Side-chain replacements in a minibinder against a manganese transport regulator

The target was the manganese transport regulator from an unclassified Paenibacillus.

Target sequence: MKLSPTMEDYLETVFLLSQEGAGARLSDIADKVGVTKASANRAVATLSSLRLVQKEHYKEIHLTPEGLAYANRIVHKHEVIKQFFMNVLLVDADIAEQDACMIEHVISSDSVRAMQQFVTNTPASNAPRSIRTNPNAD

Starting binder, 65 residues: PTASERRKRRIIPILIRLLTRAARRNPGNPEFVGPVARIFLRIARRVLNRSAADAAEDALAEEPQ

A model of the two together, with the target as the first chain:
């Protein structure tokens, strides 16, 4: 099963907001995604109908086991893409983070595996941070 | 424009910038640039081929604050 990019973003948001042991609140999901509470509610209803999230006590929204597995795959894609941009292409960390957020929802697992091979085959830069190694200096 | 169309408009320029970076990182190395370009072309194809049904469902969930 494959979620749309928008639904993946919501699922990842629930994952990030609930990592401290409590579930995510609808208002916090709406704020983090930058949408109305009504839109966040519709997205949560969709994720619930797919059994990826479920409401618990005090209207907290929690990942199901299936939702957690899916969210972990999204987070893994994010980290591989970010490391590819930073370590292989030498993109600044902030730009790499923003670009990874945009791409993680539209990239195939095959392409992520190809990126991972470049990351695995490229030693992390040990050079001191100097102006010659800053990709944003251009 | 829908959020899907905005995402397409934003992702393609990002891919072009990143491919330019790859070419500058390893100038004249087709064993690096070629495979990287293929990865980015696959991403671009997926962005351009997204179904209308997915776009319509997303629009209902994307009303900005």
């Amino acid at each position: 099963m494959k979620l749309s990019p928008t639904m993946e973003d919501y699922l990842e948001t629930v994952f990030l907001l609930s990592q401290e042991g409590a579930g995510a609140r609808l208002s916090d999901i709406a704020d983090k995604v930058g949408v109305t509470k009504a839109s966040a509610n519709r997205a949560v209803a969709t994720l619930s109908s797919l059994r990826l999230v479920q409401k618990e006590h005090y209207k907290e929204i929690h990942l199901t086991p299936e939702g957690l597995a899916y969210a972990n795959r999204i987070v893994h894609k994010h980290e591989v893409i970010k490391q590819f941009f930073m370590n292989v292409l030498l993109v600044d960390a902030d730009i790499a983070e923003q670009d990874a957020c945009m791409i993680e929802h539209v990239i195939s697992s095959d392409s992520v595996r190809a990126m991972q091979q470049f990351v695995t085959n490229t030693p992390a830069s040990n050079a001191p941070r100097s102006i010659r190694t800053n990709p944003n200096a251009d | 424009p829908t959020a899907s169309e905005r995402r397409k408009r934003r992702i393609i320029p990002i891919l072009i910038r990143l491919l330019t970076r790859a070419a500058r990182r390893n100038p004249g190395n087709p064993e690096f640039v070629g495979p990287v370009a293929r990865i980015f072309l696959r991403i671009a194809r997926r962005v351009l081929n997204r179904s209308a049904a997915d776009a319509a469902e997303d629009a209902l969930a994307e009303e900005p604050q």

Every structure and binding outcome described here was predicted by computation, and none was measured.

1. The A55P variant was predicted to bind far less tightly than the running best, at this point the starting design. Neither side chain at this position in the binder's third helix made steady contact with the target. Proline disrupts helices, however, and the damage probably spread along the backbone. Binder D58 lost its hydrogen bond to target S4 and its packing on T6, and binder L60 lost a backbone hydrogen bond to target R42. Binder E57 picked up contacts with S4 and T6, evidently without making up the loss.

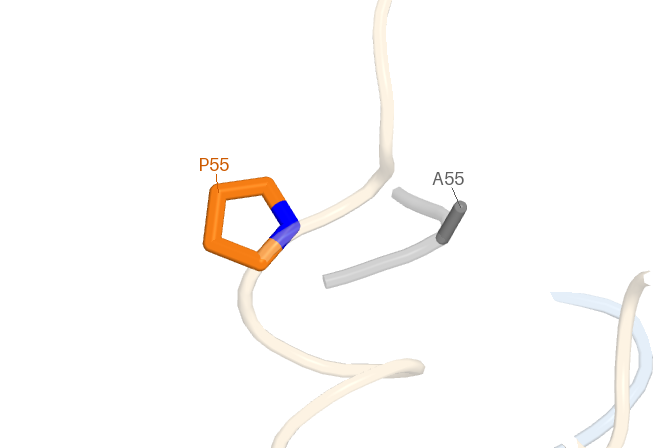
A55P, with the old binder laid onto the new pose and no target residue near enough to draw; close-ups show old side chains in gray, new ones in orange and target residues in blue. Here and below, any dashes link polar atoms that lie close in one sampled model; the text goes by what most predictions agree on, which may be fewer bonds.

2. With L18F, F32L and V47A together, predicted binding fell far short of the running best. In the binder's first helix, L18 had rested on target F85 and L89. In its second, F32 had covered target V88, L89 and F118, and V47 had met V106. The variant could not be placed reliably on the target. Three hydrophobic contacts had been reshaped at once, so no single replacement could be blamed.

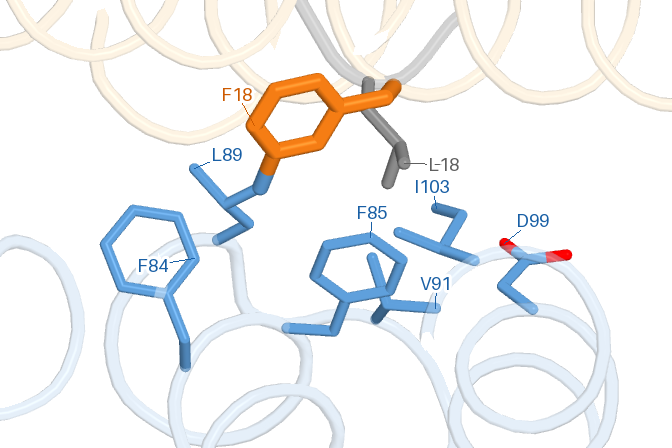
L18F with target F84, F85, L89, V91, D99 and I103.

3. The predicted consequence of R46F was greatly weakened binding. Binder R46, in the second helix, had hydrogen-bonded to the backbone of target V106 and lain against S108, although it sat near the like charge of K2. Phenylalanine packed on V106 but could not donate that bond. Binder F40 also came away from target F84 and F85, and binder I43 from I103. This suggested that the arginine helped seat the whole helix.

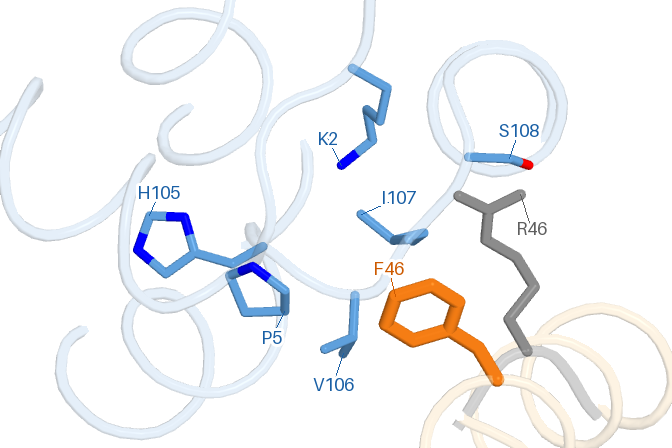
R46F with target K2, P5, V106, I107 and S108.

4. The I39N variant was compared with the running best, and its predicted binding was judged far worse. Binder I39, in the middle of the second helix, had packed against target A114 and M115. With asparagine there, no dependable bound arrangement emerged. The likely reason was that a polar amide is costly to bury against nonpolar side chains that offer it no good hydrogen-bonding partner.

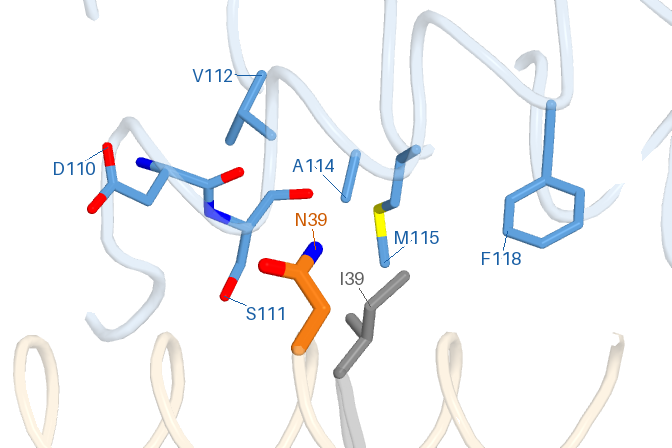
I39N, laid onto the earlier design's pose, with target S111, A114, M115 and F118.

5. With A3R, R42S and R50Q, the binder's modelled grip on the target tightened. Near the start of the first helix, A3 had made no steady contact, whereas R3 formed a salt bridge with target D9 and a hydrogen bond to the backbone of V33. Binder S42 only grazed target S108 and S111, much as its predecessor had grazed S111, and binder Q50 brushed P5. The salt bridge was a plausible contributor, but it was never tested alone. All three replacements entered the running best.

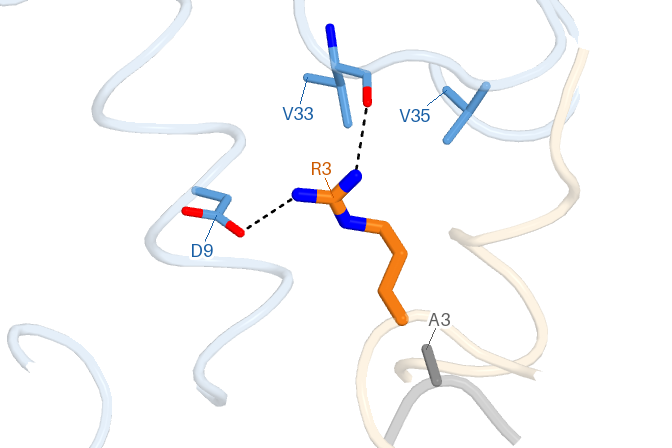
A3R with target D9, V33 and V35.

6. The variant carrying F40Y and R46M was classed as strongly affinity-reducing in the prediction. Binder F40 had nestled against target F84 and F85, where tyrosine would bring a hydroxyl into an oily patch. Methionine at binder position 46, like phenylalanine before it, could not supply arginine's hydrogen bond to the backbone of target V106. Either change might have mattered, and the complex was too uncertain to show new contacts.

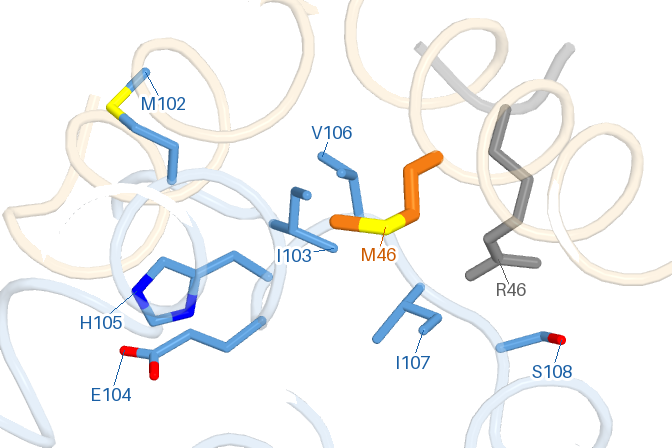
R46M, laid onto the earlier design's pose, with target H105, V106, I107 and S108.

7. The variant with R10K and D58N was predicted to bind less tightly than the running best. Binder K10 packed on target M102 just as arginine had. Binder D58 had hydrogen-bonded to target S4 and T6, but N58 kept no steady contact, and the nearby binder residues L60 and A61 lost backbone hydrogen bonds to the target. A carboxylate accepts bonds from hydroxyls more strongly than an amide does, which made D58N the likelier cause, though it was not isolated.

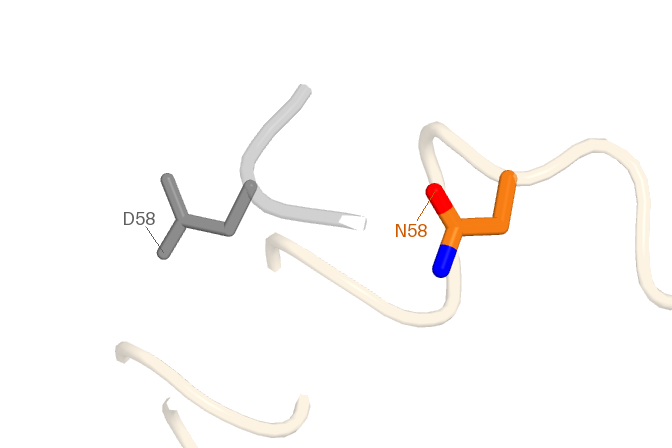
D58N, with the old binder laid onto the new pose and no target residue near enough to draw.

8. The P13E variant outperformed the running best in predicted binding. Neither residue at this position in the binder's first helix touched the target steadily. Binder R3 even lost its hydrogen bond to target V33, and binder L18 its packing on L89, so the contacts did not explain the gain. Removing a proline may have steadied the helix, and glutamate could have eased repulsion among its many arginines. P13E was carried forward.

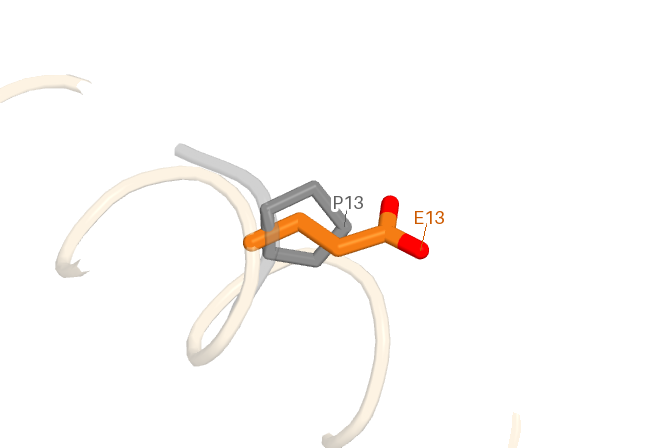
P13E, with no target residue near enough to draw.

9. The predicted consequence of R17F with L18I was weakened binding. Binder R17 had formed a salt bridge with target D99, and phenylalanine traded this for packing on V91. Binder I18 kept leucine's contact with target F85 and also reached L89. Meanwhile, binder V36 lost touch with target F84, and binder F40 with both F84 and F85. The hydrophobic contacts gained apparently did not repay these losses, though the two replacements could not be separated.

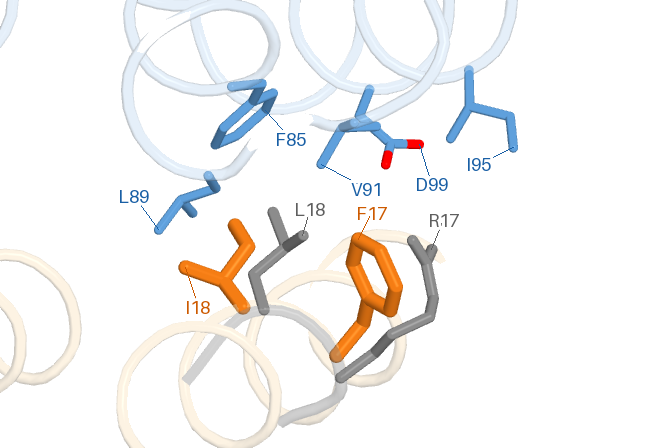
L18I and R17F with target F85, L89, V91, I95 and D99.

10. The variant with F32Y, Q50L and P64Y was judged far worse than the running best in predicted binding. Binder Q50 and P64, both in loops, had only skimmed the target, whereas binder F32 had packed on target V88, L89 and F118. No trustworthy pose remained. An added hydroxyl on that nonpolar surface was a reasonable suspect, but both variants that altered F32 carried other changes too.

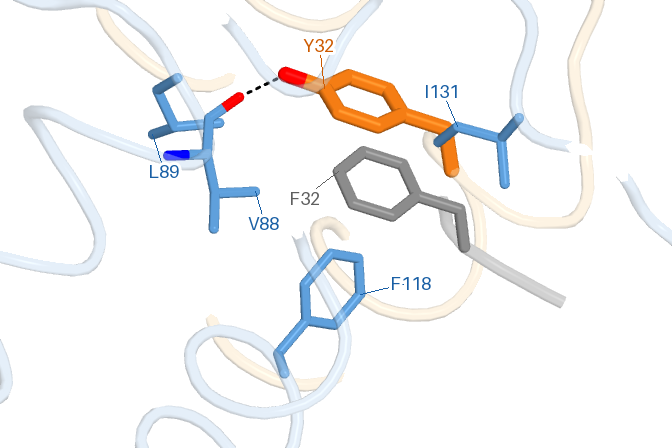
F32Y with target V88, L89, F118 and I131.

11. With N29D and P35A, the modelled grip tightened. Binder position 29, in the loop before the second helix, stayed clear of the target. Binder A35 packed on target F118 as proline had, while binder V36 lost its contacts with F84 and F118. Nothing in the contacts accounted for the improvement. Alanine may have made the second helix more regular, or aspartate may have stabilized its start. Both replacements joined the running best.

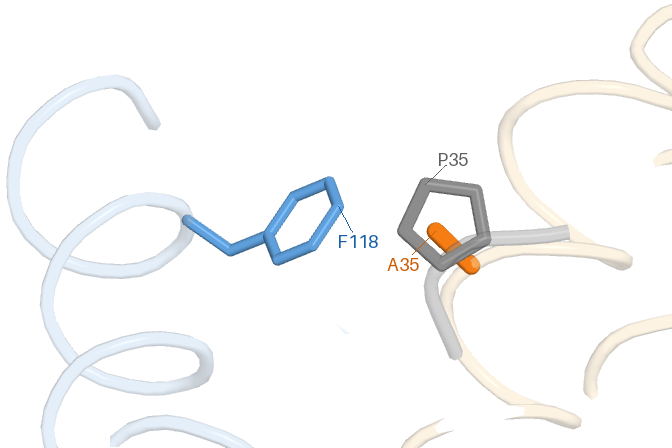
P35A with target F118.

12. The variant with I11V and E57D was classed as affinity-enhancing in the prediction. Binder I11 had packed on target M102 and V106, while the smaller valine met I103 and V106. Binder E57 had scarcely reached the target, but D57 hydrogen-bonded to target S4 and to both the side chain and backbone of T6, taking over from binder D58. Binder S42 also gained a hydrogen bond to target S111, and binder I39 reached F118. The shorter acid seemed well suited to its site, although valine may have contributed too. Both were kept.

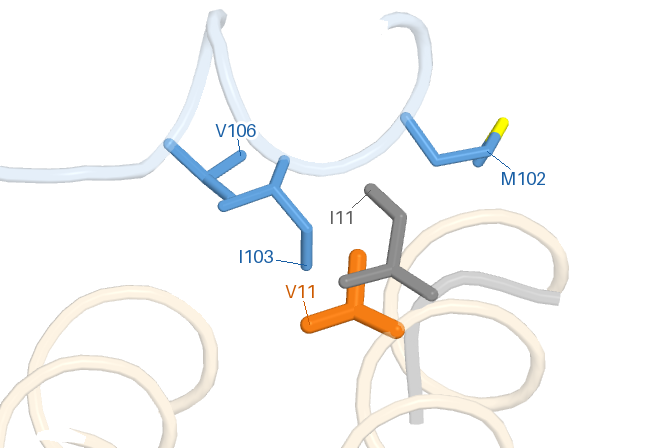
I11V with target M102, I103 and V106.

13. The variant with I14R and R21W was predicted to bind far less tightly than the running best. Binder I14 had packed on target D99 and M102. Arginine there formed a salt bridge with D99, but binder R17 lost its own, so the bridge merely changed hands. Binder R21 had hydrogen-bonded to the backbone of target L89 and L90. Tryptophan preserved the packing on V91 but kept only the bond to L89. Either change could have been costly.

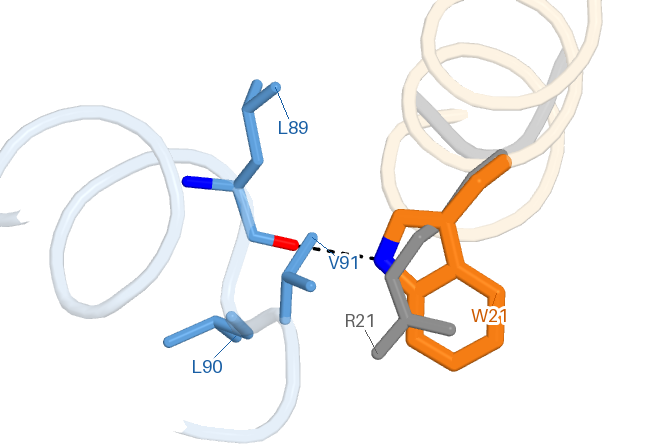
R21W with target L89, L90 and V91.

14. With I14R and V47S, predicted binding lagged far behind the running best. Again binder R14 paired with target D99 while binder R17 let go, and binder V11 shifted onto target M102, away from I103 and V106. Binder S47 still touched target V106, but offered a polar surface where valine had been nonpolar. The repeated pattern suggested that position 14 was better left hydrophobic, although I14R was never tried alone.

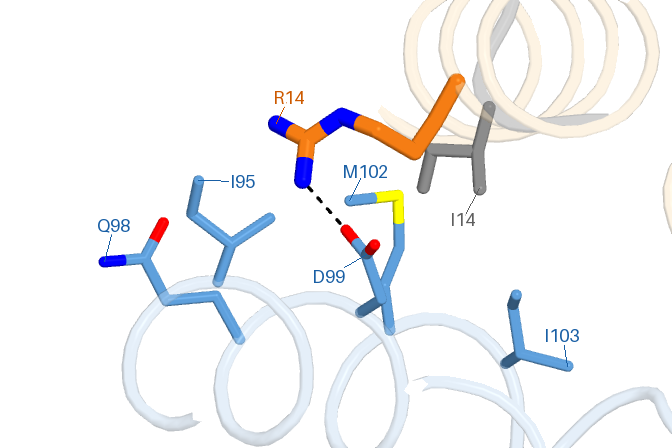
I14R with target I95, Q98, D99, M102 and I103.

15. The predicted consequence of R21Y with I39W was greatly weakened binding. Binder Y21 packed on target V91 but made neither of arginine's backbone hydrogen bonds. Binder W39 kept isoleucine's contacts with target A114, M115 and F118 and extended to F84. However, binder F40 lost F84, and binder S42 lost its bond to target S111. The bulky ring may have crowded its neighbours, though the lost bonds at position 21 could equally have been responsible.

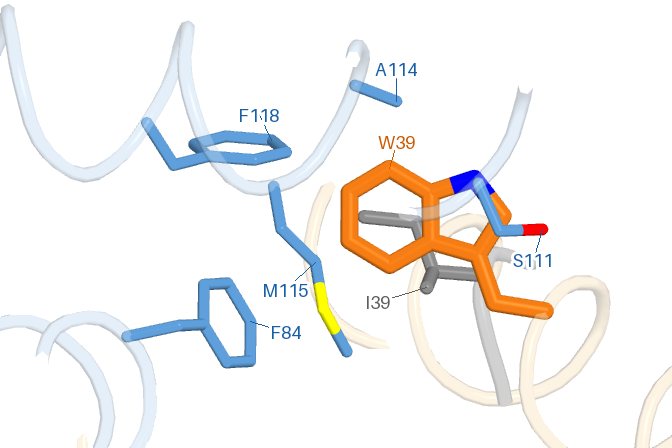
I39W with target F84, S111, A114, M115 and F118.

16. The A22G variant's predicted binding was judged far worse than that of the running best. Both residues, late in the binder's first helix, only brushed target L89. Far away, binder D57 lost its hydrogen bonds to target S4 and T6, while binder D58 regained one to T6. The local contacts did not explain so large a drop. Glycine's flexibility may have destabilized the helix and altered how the binder sat.

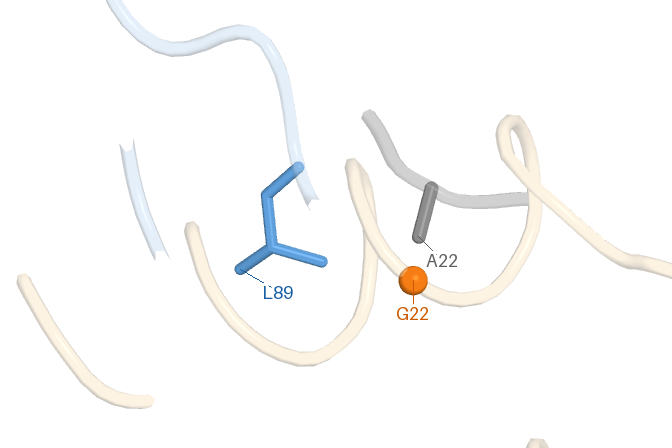
A22G with target L89.

The best design overall was variant 12, which carried A3R, I11V, P13E, N29D, P35A, R42S, R50Q and E57D. Its interface was predicted with confidence, and its computed binding was far better than that of the starting design.

Final binder: PTRSERRKRRVIEILIRLLTRAARRNPGDPEFVGAVARIFLSIARRVLNQSAADAADDALAEEPQ

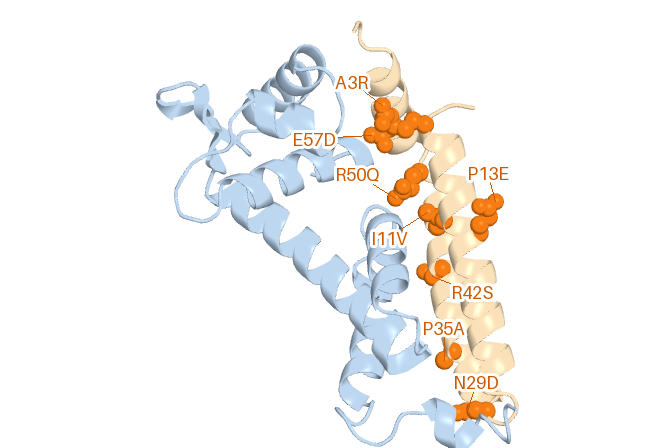
The final complex, with the target in pale blue, the binder in pale orange and side chains that differ from the start as orange spheres.

The predictions favored a hydrophobic core presented by two binder helices. On the first, V11, I14 and L18 covered target I103, V106, M102 and F85. On the second, F32 and F40 supplied aromatic rings for target V88, L89, F118, F84 and F85, while the aliphatic I39, I43 and V47 met A114, M115, I103, I107 and V106.

Around that core, they favored binder arginines at 17 for target D99, at 21 for the backbone of L89 and L90, and at 46 for the backbone of V106. An aspartate at binder position 57 or 58 suited target S4 and T6. The final design also paired binder S42 with target S111, and binder E63 with target R42.

The predictions argued against polar or bulkier side chains in the core, and against trading those arginines for hydrophobic residues, though much of that evidence came from combined replacements. They also disfavored introducing proline or glycine into the binder's helices, even at positions that made little or no contact with the target.